User: The target is 6,7-dimethyl-8-ribityllumazine synthase.

Target sequence: MTEERRVLIVEARFYQDIADELAKGAQRELEEAGLGHDRLAVPGVFEVPGAIRFAIRAMETHSATTNYAGLVALGTVIRGETDHYEHISREATRALMDIATQQSVALGFGILTCDTQDQAKARAAVDQGNKGAEAVRACLRMMEVKKDFRLAQR

Starting minibinder: GFIDKVESYYRMVLNFAKSGKLTPEQAEEVIRNLYETLLENGLTDEEAAAVRRLFDEFLERLQ

Folding the sequences together gives this model.
Amino acid sequence: MTEERRVLIVEARFYQDIADELAKGAQRELEEAGLGHDRLAVPGVFEVPGAIRFAIRAMETHSATTNYAGLVALGTVIRGETDHYEHISREATRALMDIATQQSVALGFGILTCDTQDQAKARAAVDQGNKGAEAVRACLRMMEVKKDFRLAQR
Amino acid sequence: GFIDKVESYYRMVLNFAKSGKLTPEQAEEVIRNLYETLLENGLTDEEAAAVRRLFDEFLERLQ
Repeated sequence: MTEERRVLIVEARFYQDIADELAKGAQRELEEAGLGHDRLAVPGVFEVPGAIRFAIRAMETHSATTNYAGLVALGTVIRGETDHYEHISREATRALMDIATQQSVALGFGILTCDTQDQAKARAAVDQGNKGAEAVRACLRMMEVKKDFRLAQR
Repeated sequence: GFIDKVESYYRMVLNFAKSGKLTPEQAEEVIRNLYETLLENGLTDEEAAAVRRLFDEFLERLQ
């Protein structure tokens, strides 16, 4: 019987090209760490925290097919294109912070808010900003601490 | 409030570094990931200033 730690990537894919680069960076970092992963797509950044809460709830109630050791949030908001972008970014970020502090989960943050798609592409590009990998590295650090303390979700 | 939650999270990460569960570099990766995310995402000027002060404080304490 093989025990494999897995990470759930929850990704807003409204900006598909940027989402692809974020996911590529995240996937490469997980592969280098020897970890499996699954991907859960949502339409926009606003939906990301809710999807994460759903996954956590499924694990807590033993309804999940997979128990994830960590979660990574990926997405992009473009100030010049998204109506109420400040509200969406603010609400999603605060919800993710609540999850990270209140539910004892390892969470990496990969939500970009930029003025233009070109700026976001540069930050997502695996050969430039590579934000997806950064989010995974943060997640992995917290996964190792959680494992050492055998922290349980509440 | 919100700034208290950020501080609580950073304090937890700092404690992990002080106890040897994370290296200072690994702890920096974690707090920087949150810091950059927060600054991009709808903070008031007061909140941004507080987040910047917390980040600088906790980076210094990791030394």

Model: All structures and binding effects here are computer predictions, not measurements.

User: What does K5S/Y10F do to the binder?

Model: Predicted affinity is higher, so this becomes the working design. In the binder's first helix, S5 replaces a salt bridge to target D98 with a hydrogen bond and packs against target M97. Binder V6 also reaches that methionine, suggesting a closer fit. Position 10 has no lasting contact either way, but the two mutations aren't tested apart.

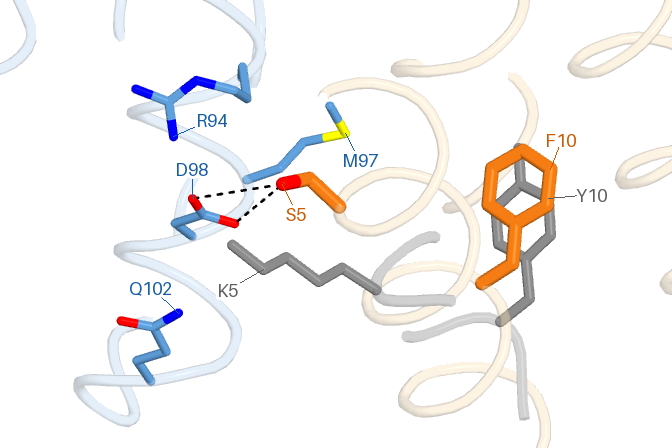
K5S/Y10F near target M97 and D98, with old side chains gray, new ones orange and target residues blue. In every panel, a dashed line is a polar contact in that particular model; a bond that most other predictions lack is treated as absent in the text.

User: What about L34Y/E36D/L38R in the second helix?

Model: That is expected to hurt, and is dropped. Y34 gives up the leucine's contact with target F109, while R38 leaves target M97 for T93 and I111. Polar groups may suit this greasy patch less well than leucines do. D36, like the glutamate, keeps a negative charge beside target E134.

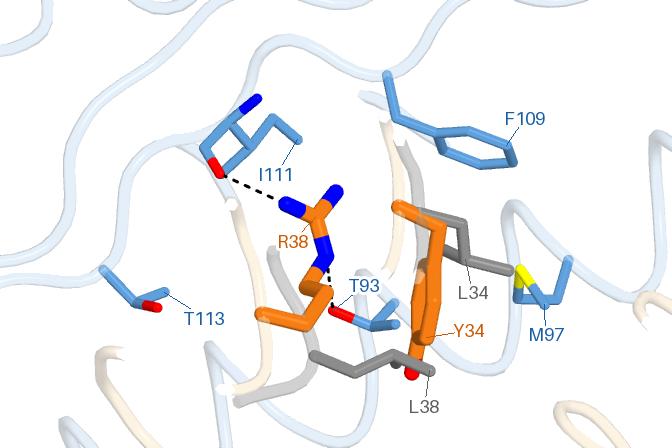
L34Y and L38R with target T93, M97, F109 and I111.

User: And E29W/N33T in the same helix?

Model: Predicted affinity is far lower, and no reliable bound arrangement emerges. Binder E29 forms salt bridges with target R137 and R141, which tryptophan cannot do. Binder N33 hydrogen-bonds to the backbone of target F109, perhaps beyond threonine's reach. Either loss could be responsible, and neither mutation stays.

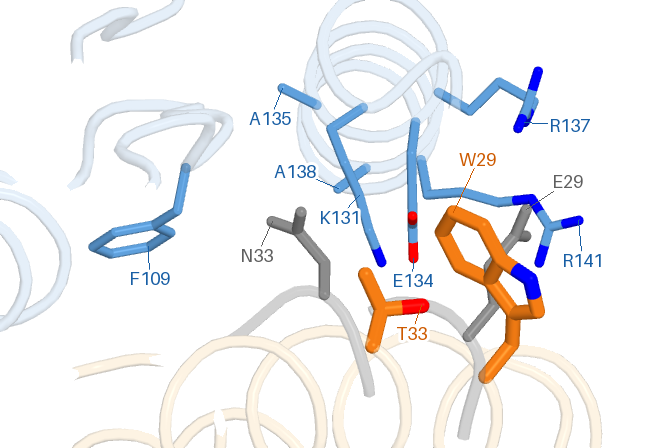
E29W/N33T with target F109, R137 and R141.

User: How does E36S fare alone?

Model: It is expected to help, and joins the working design. The binder's glutamate sits near the like charge of target E134, whereas serine hydrogen-bonds to both E134 and K131. Binder N33 also gains a bond to E134. Replacing repulsion with a small, neutral hydroxyl probably explains the gain.

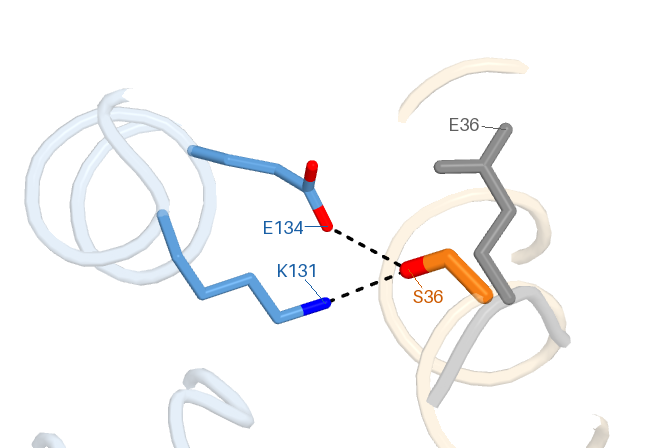
E36S beside target K131 and E134.

User: What happens with F2E/S5Y/Q26D?

Model: Predicted affinity falls, so the set is discarded. E2 makes salt bridges with target R90 and R94, and D26 adds one with target R141. However, position 2 loses its packing on target M97, and Y5 lacks serine's bond to target D98. The new charge pairs apparently don't compensate.

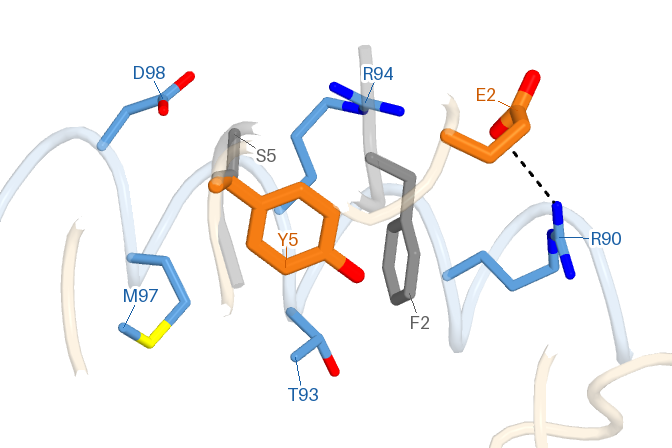
F2E and S5Y with target R90, R94, M97 and D98.

User: And F2P/L43T?

Model: This pair is expected to hurt and isn't kept. Near the start of the binder's first helix, F2 lies against target R90, R94 and M97, while proline only grazes the latter two. T43, in a loop, merely brushes target R79. Losing the ring's broad surface is the likelier cause.

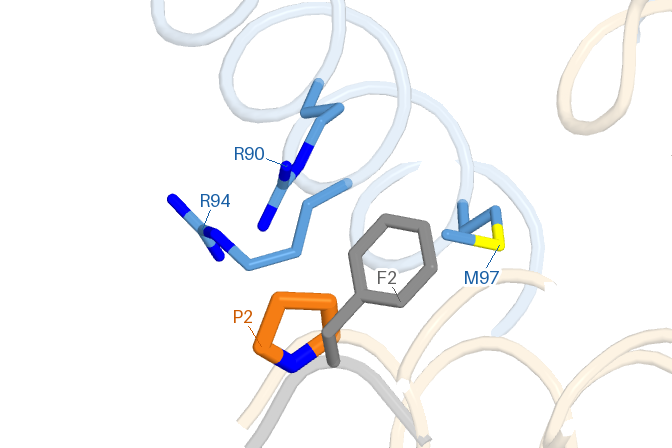
F2P with target R90, R94 and M97.

User: What does Q26E/T44S give?

Model: Higher predicted affinity, and both mutations carry forward. In the second helix, E26 keeps glutamine's packing against target R141 and adds a salt bridge. Loop position 44 has no stable contact before or after, so the charge pair is the plausible source, though it isn't isolated.

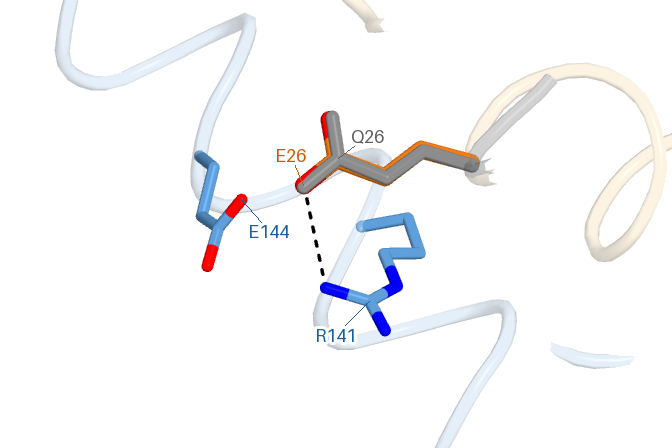
Q26E near target R141 and E144.

User: How about F16A/N33S?

Model: Predicted affinity is lower, so the working design stands. Binder F16 covers target M142, V145 and F149, but alanine reaches only V145. S33 still bonds to target E134, yet loses asparagine's hold on the F109 backbone and its packing on A138. Both smaller side chains seem to leave useful surface uncovered.

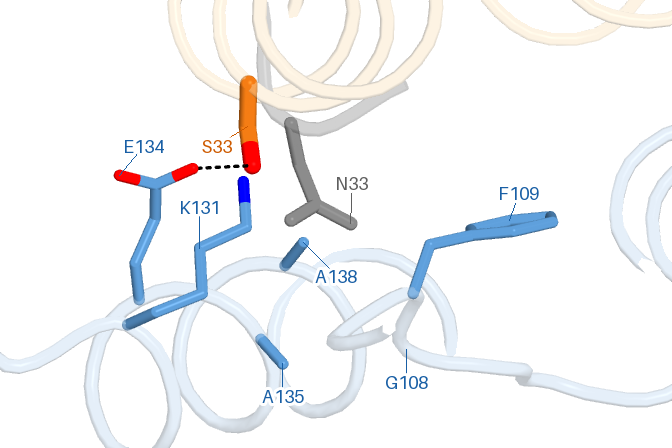
N33S with target F109, E134 and A138.

User: What about K21I, in the loop after the first helix?

Model: It is expected to hurt badly, and lysine stays. Isoleucine keeps the contact with target V145 and adds F149, so the contacts don't explain the drop.

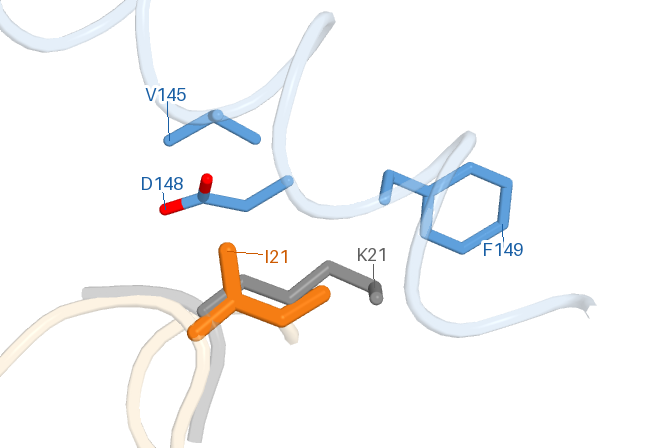
K21I with target V145, D148 and F149.

User: And F2K/T37S?

Model: Predicted affinity drops sharply, and the pair is left out. S37 preserves threonine's hydrogen bond to target K131, but K2 touches only target R90, losing R94 and M97. A positive charge in place of a ring beside those arginines is the likelier problem.

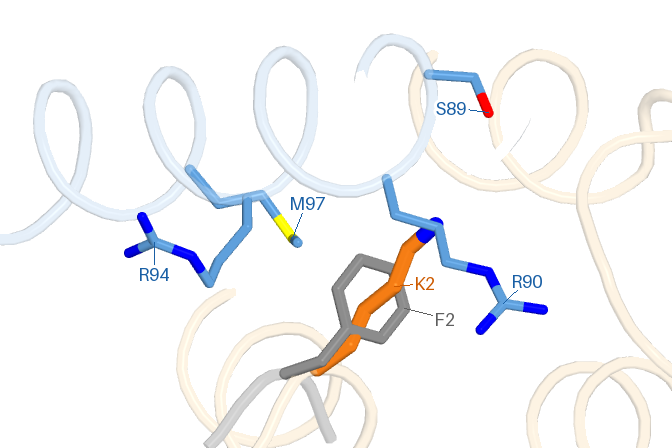
F2K with target R90, R94 and M97.

User: What does S8Q do?

Model: Predicted affinity is about the same, and serine remains. Both side chains only skim target T101 from the first helix, so this position seems peripheral.

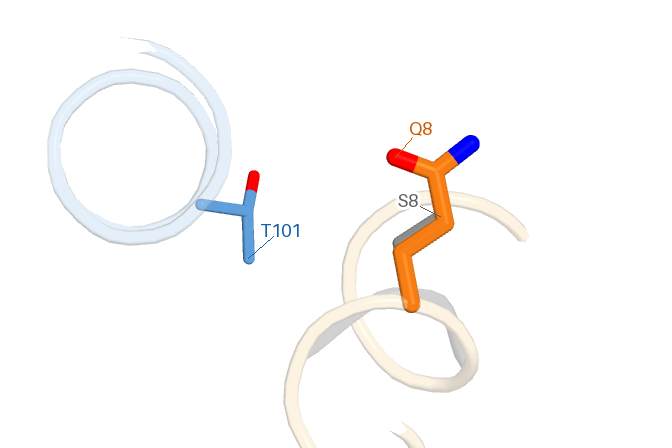
S8Q beside target T101.

User: And its neighbor, with Y9R?

Model: Predicted affinity is much lower, with no dependable placement of the binder, so tyrosine stays. Its ring rests on target A100, T101 and F109, a largely nonpolar surface that probably accommodates a charge poorly.

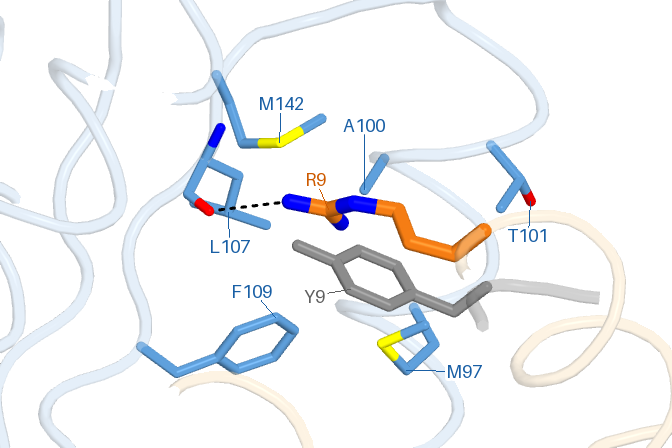
Y9R with target A100, T101 and F109.

User: How does G1S/Y9F/G42Y turn out?

Model: It is expected to help, and becomes the working design. In the loop after the second helix, glycine hardly meets the target, whereas Y42 packs against target R79, Y85, E86 and T113. F9 keeps tyrosine's contacts, and position 1 stays clear of the target. The added surface at 42 is the most apparent explanation, though all three change together.

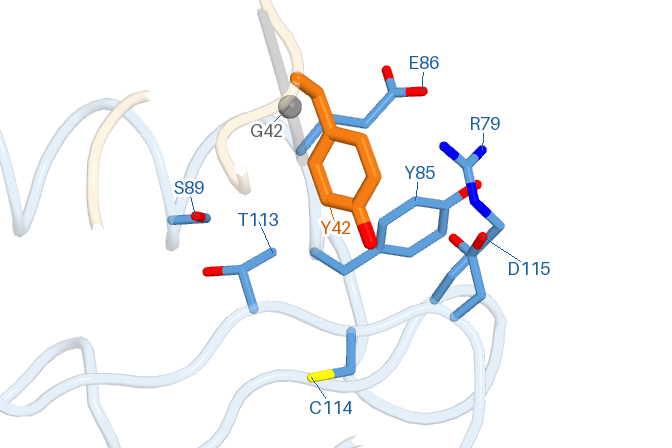
G42Y with target R79, Y85, E86 and T113.

User: What about F9W?

Model: Predicted affinity is far lower, so F9 stays. Tryptophan meets the same target residues, A100, T101 and F109, so the contacts give no clear reason. Its larger ring system may simply fit poorly.

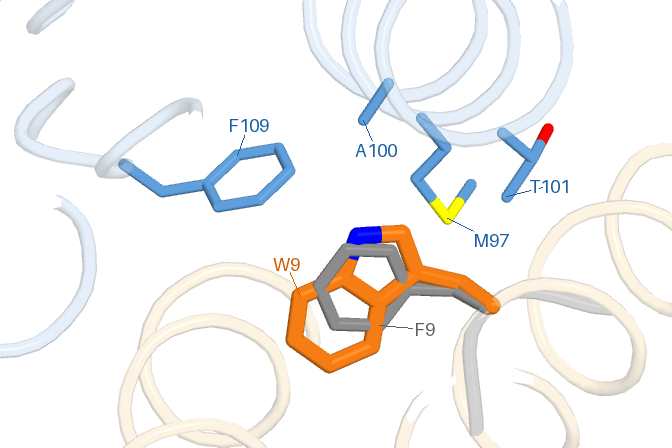
F9W with target A100, T101 and F109.

User: And F9Y/F16L/S36D?

Model: The combination is expected to hurt and is set aside. Y9 makes the same contacts as phenylalanine, but L16 no longer reaches target F149, and D36 loses serine's bonds to target K131 and E134. Those losses are more plausible causes than the restored tyrosine.

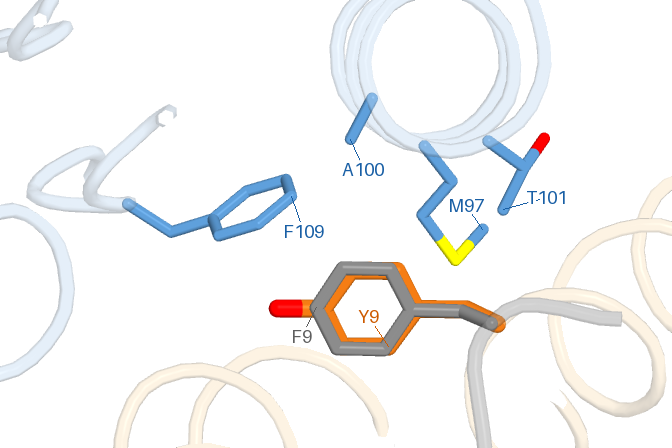
F9Y with target A100, T101 and F109.

User: What happens with F2A/N33A?

Model: Predicted affinity falls steeply, the binder's position becomes uncertain, and neither mutation is kept. Alanine can supply neither F2's broad packing around target M97 nor N33's hydrogen bonds to target F109 and E134. Their separate shares are unknown.

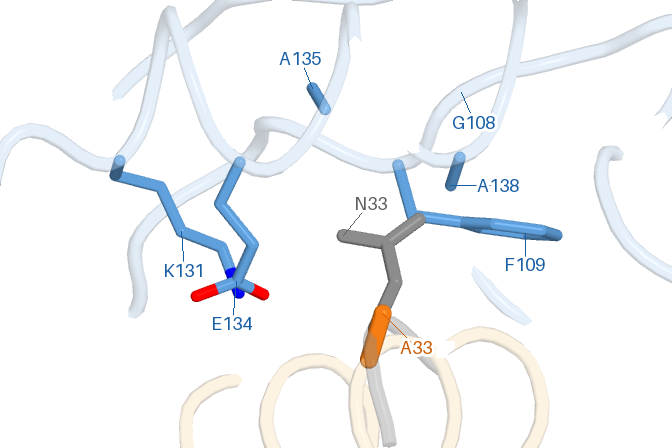
N33A, laid onto the earlier design's pose, with target F109, E134 and A138.

User: How about F2M/L43Q?

Model: Lower predicted affinity leaves the working design unchanged. M2 reaches target R90 and R94 but misses M97, and Q43 loses leucine's faint touch on R90. Binder Y42 also comes away from target R79 and Y85, so the cost may be spread across both sites.

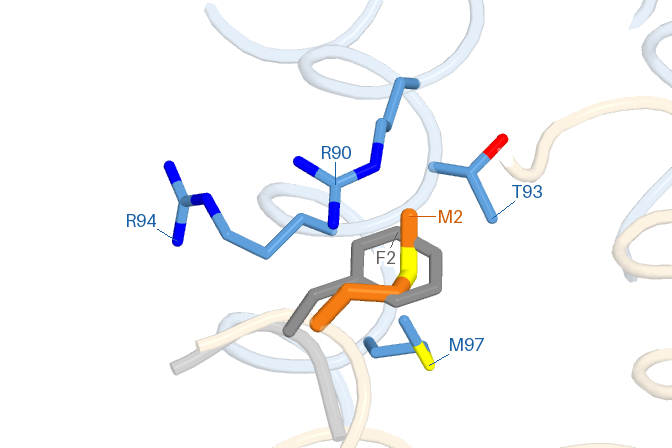
F2M with target R90, R94 and M97.

User: And S8N/E26W/V30W?

Model: These are expected to hurt and are dropped. Both tryptophans in the second helix reach target A138, but W26 forfeits the salt bridge to target R141 and W30 loses valine's packing on it. Binder E29 also loses its bridge to target R137, while N8 still only skims target T101. Bulk seems a poor trade for charge pairing here.

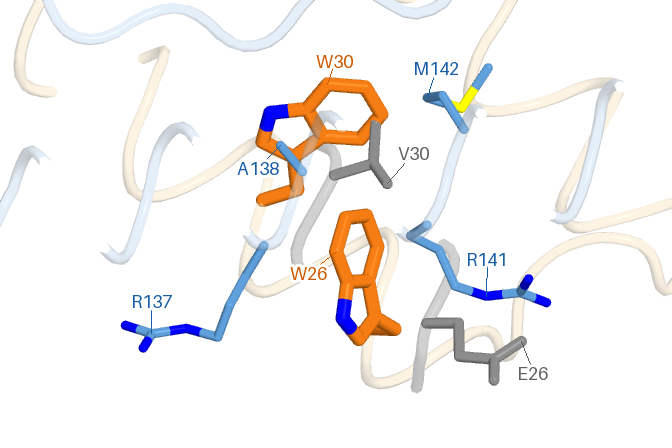
E26W and V30W with target R137, A138, R141 and M142.

User: What does F9R do?

Model: It is expected to hurt greatly, so phenylalanine stays. Arginine packs on target A100 and bonds to its backbone, but abandons T101 and F109. As with Y9R, a charged chain appears unable to replace the ring.

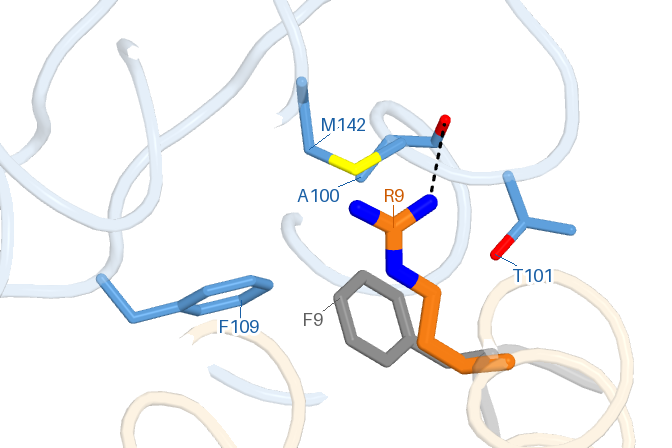
F9R with target A100, T101 and F109.

User: Which design is best overall?

Model: The one carrying G1S/K5S/Y9F/Y10F/Q26E/E36S/G42Y/T44S. Its predicted affinity is far higher than the starting design's, and its interface is modelled with confidence.

Final sequence: SFIDSVESFFRMVLNFAKSGKLTPEEAEEVIRNLYSTLLENYLSDEEAAAVRRLFDEFLERLQ

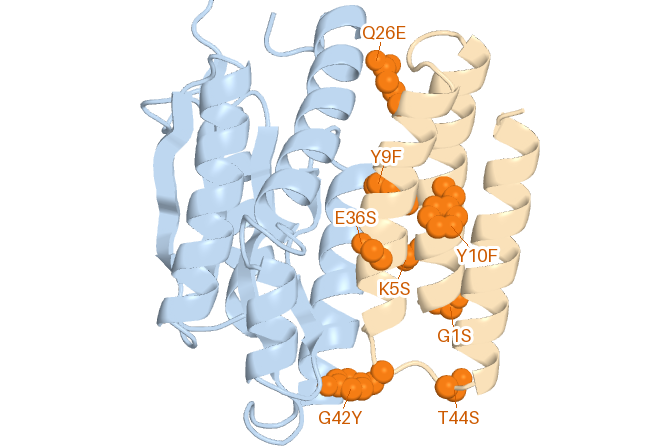
The final complex, with the target pale blue, the binder pale orange and side chains that differ from the start as orange spheres.

User: What does this target want from a binder?

Model: The predictions favor aromatic rings along the binder's first helix: F2 against target R90, R94 and M97, phenylalanine or tyrosine at 9 against target A100, T101 and F109, and F16 against target M142, V145 and F149. Small S5 and the leucines at 34 and 38 fit around target M97, while binder Y42 extends the interface toward target Y85.

On the second helix, they favor glutamates at 26 and 29 facing target R141 and R137, N33 bonding to the target's F109 backbone, and neutral S36 between target K131 and E134. Many of these preferences rest on combined mutations.

Single mutations give the clearest predicted warnings: avoid arginine or tryptophan at binder position 9, isoleucine in place of K21, and glutamate at 36. Less directly, the predictions argue against replacing F2, shrinking F16 or N33, and crowding positions 26 to 30 with tryptophan.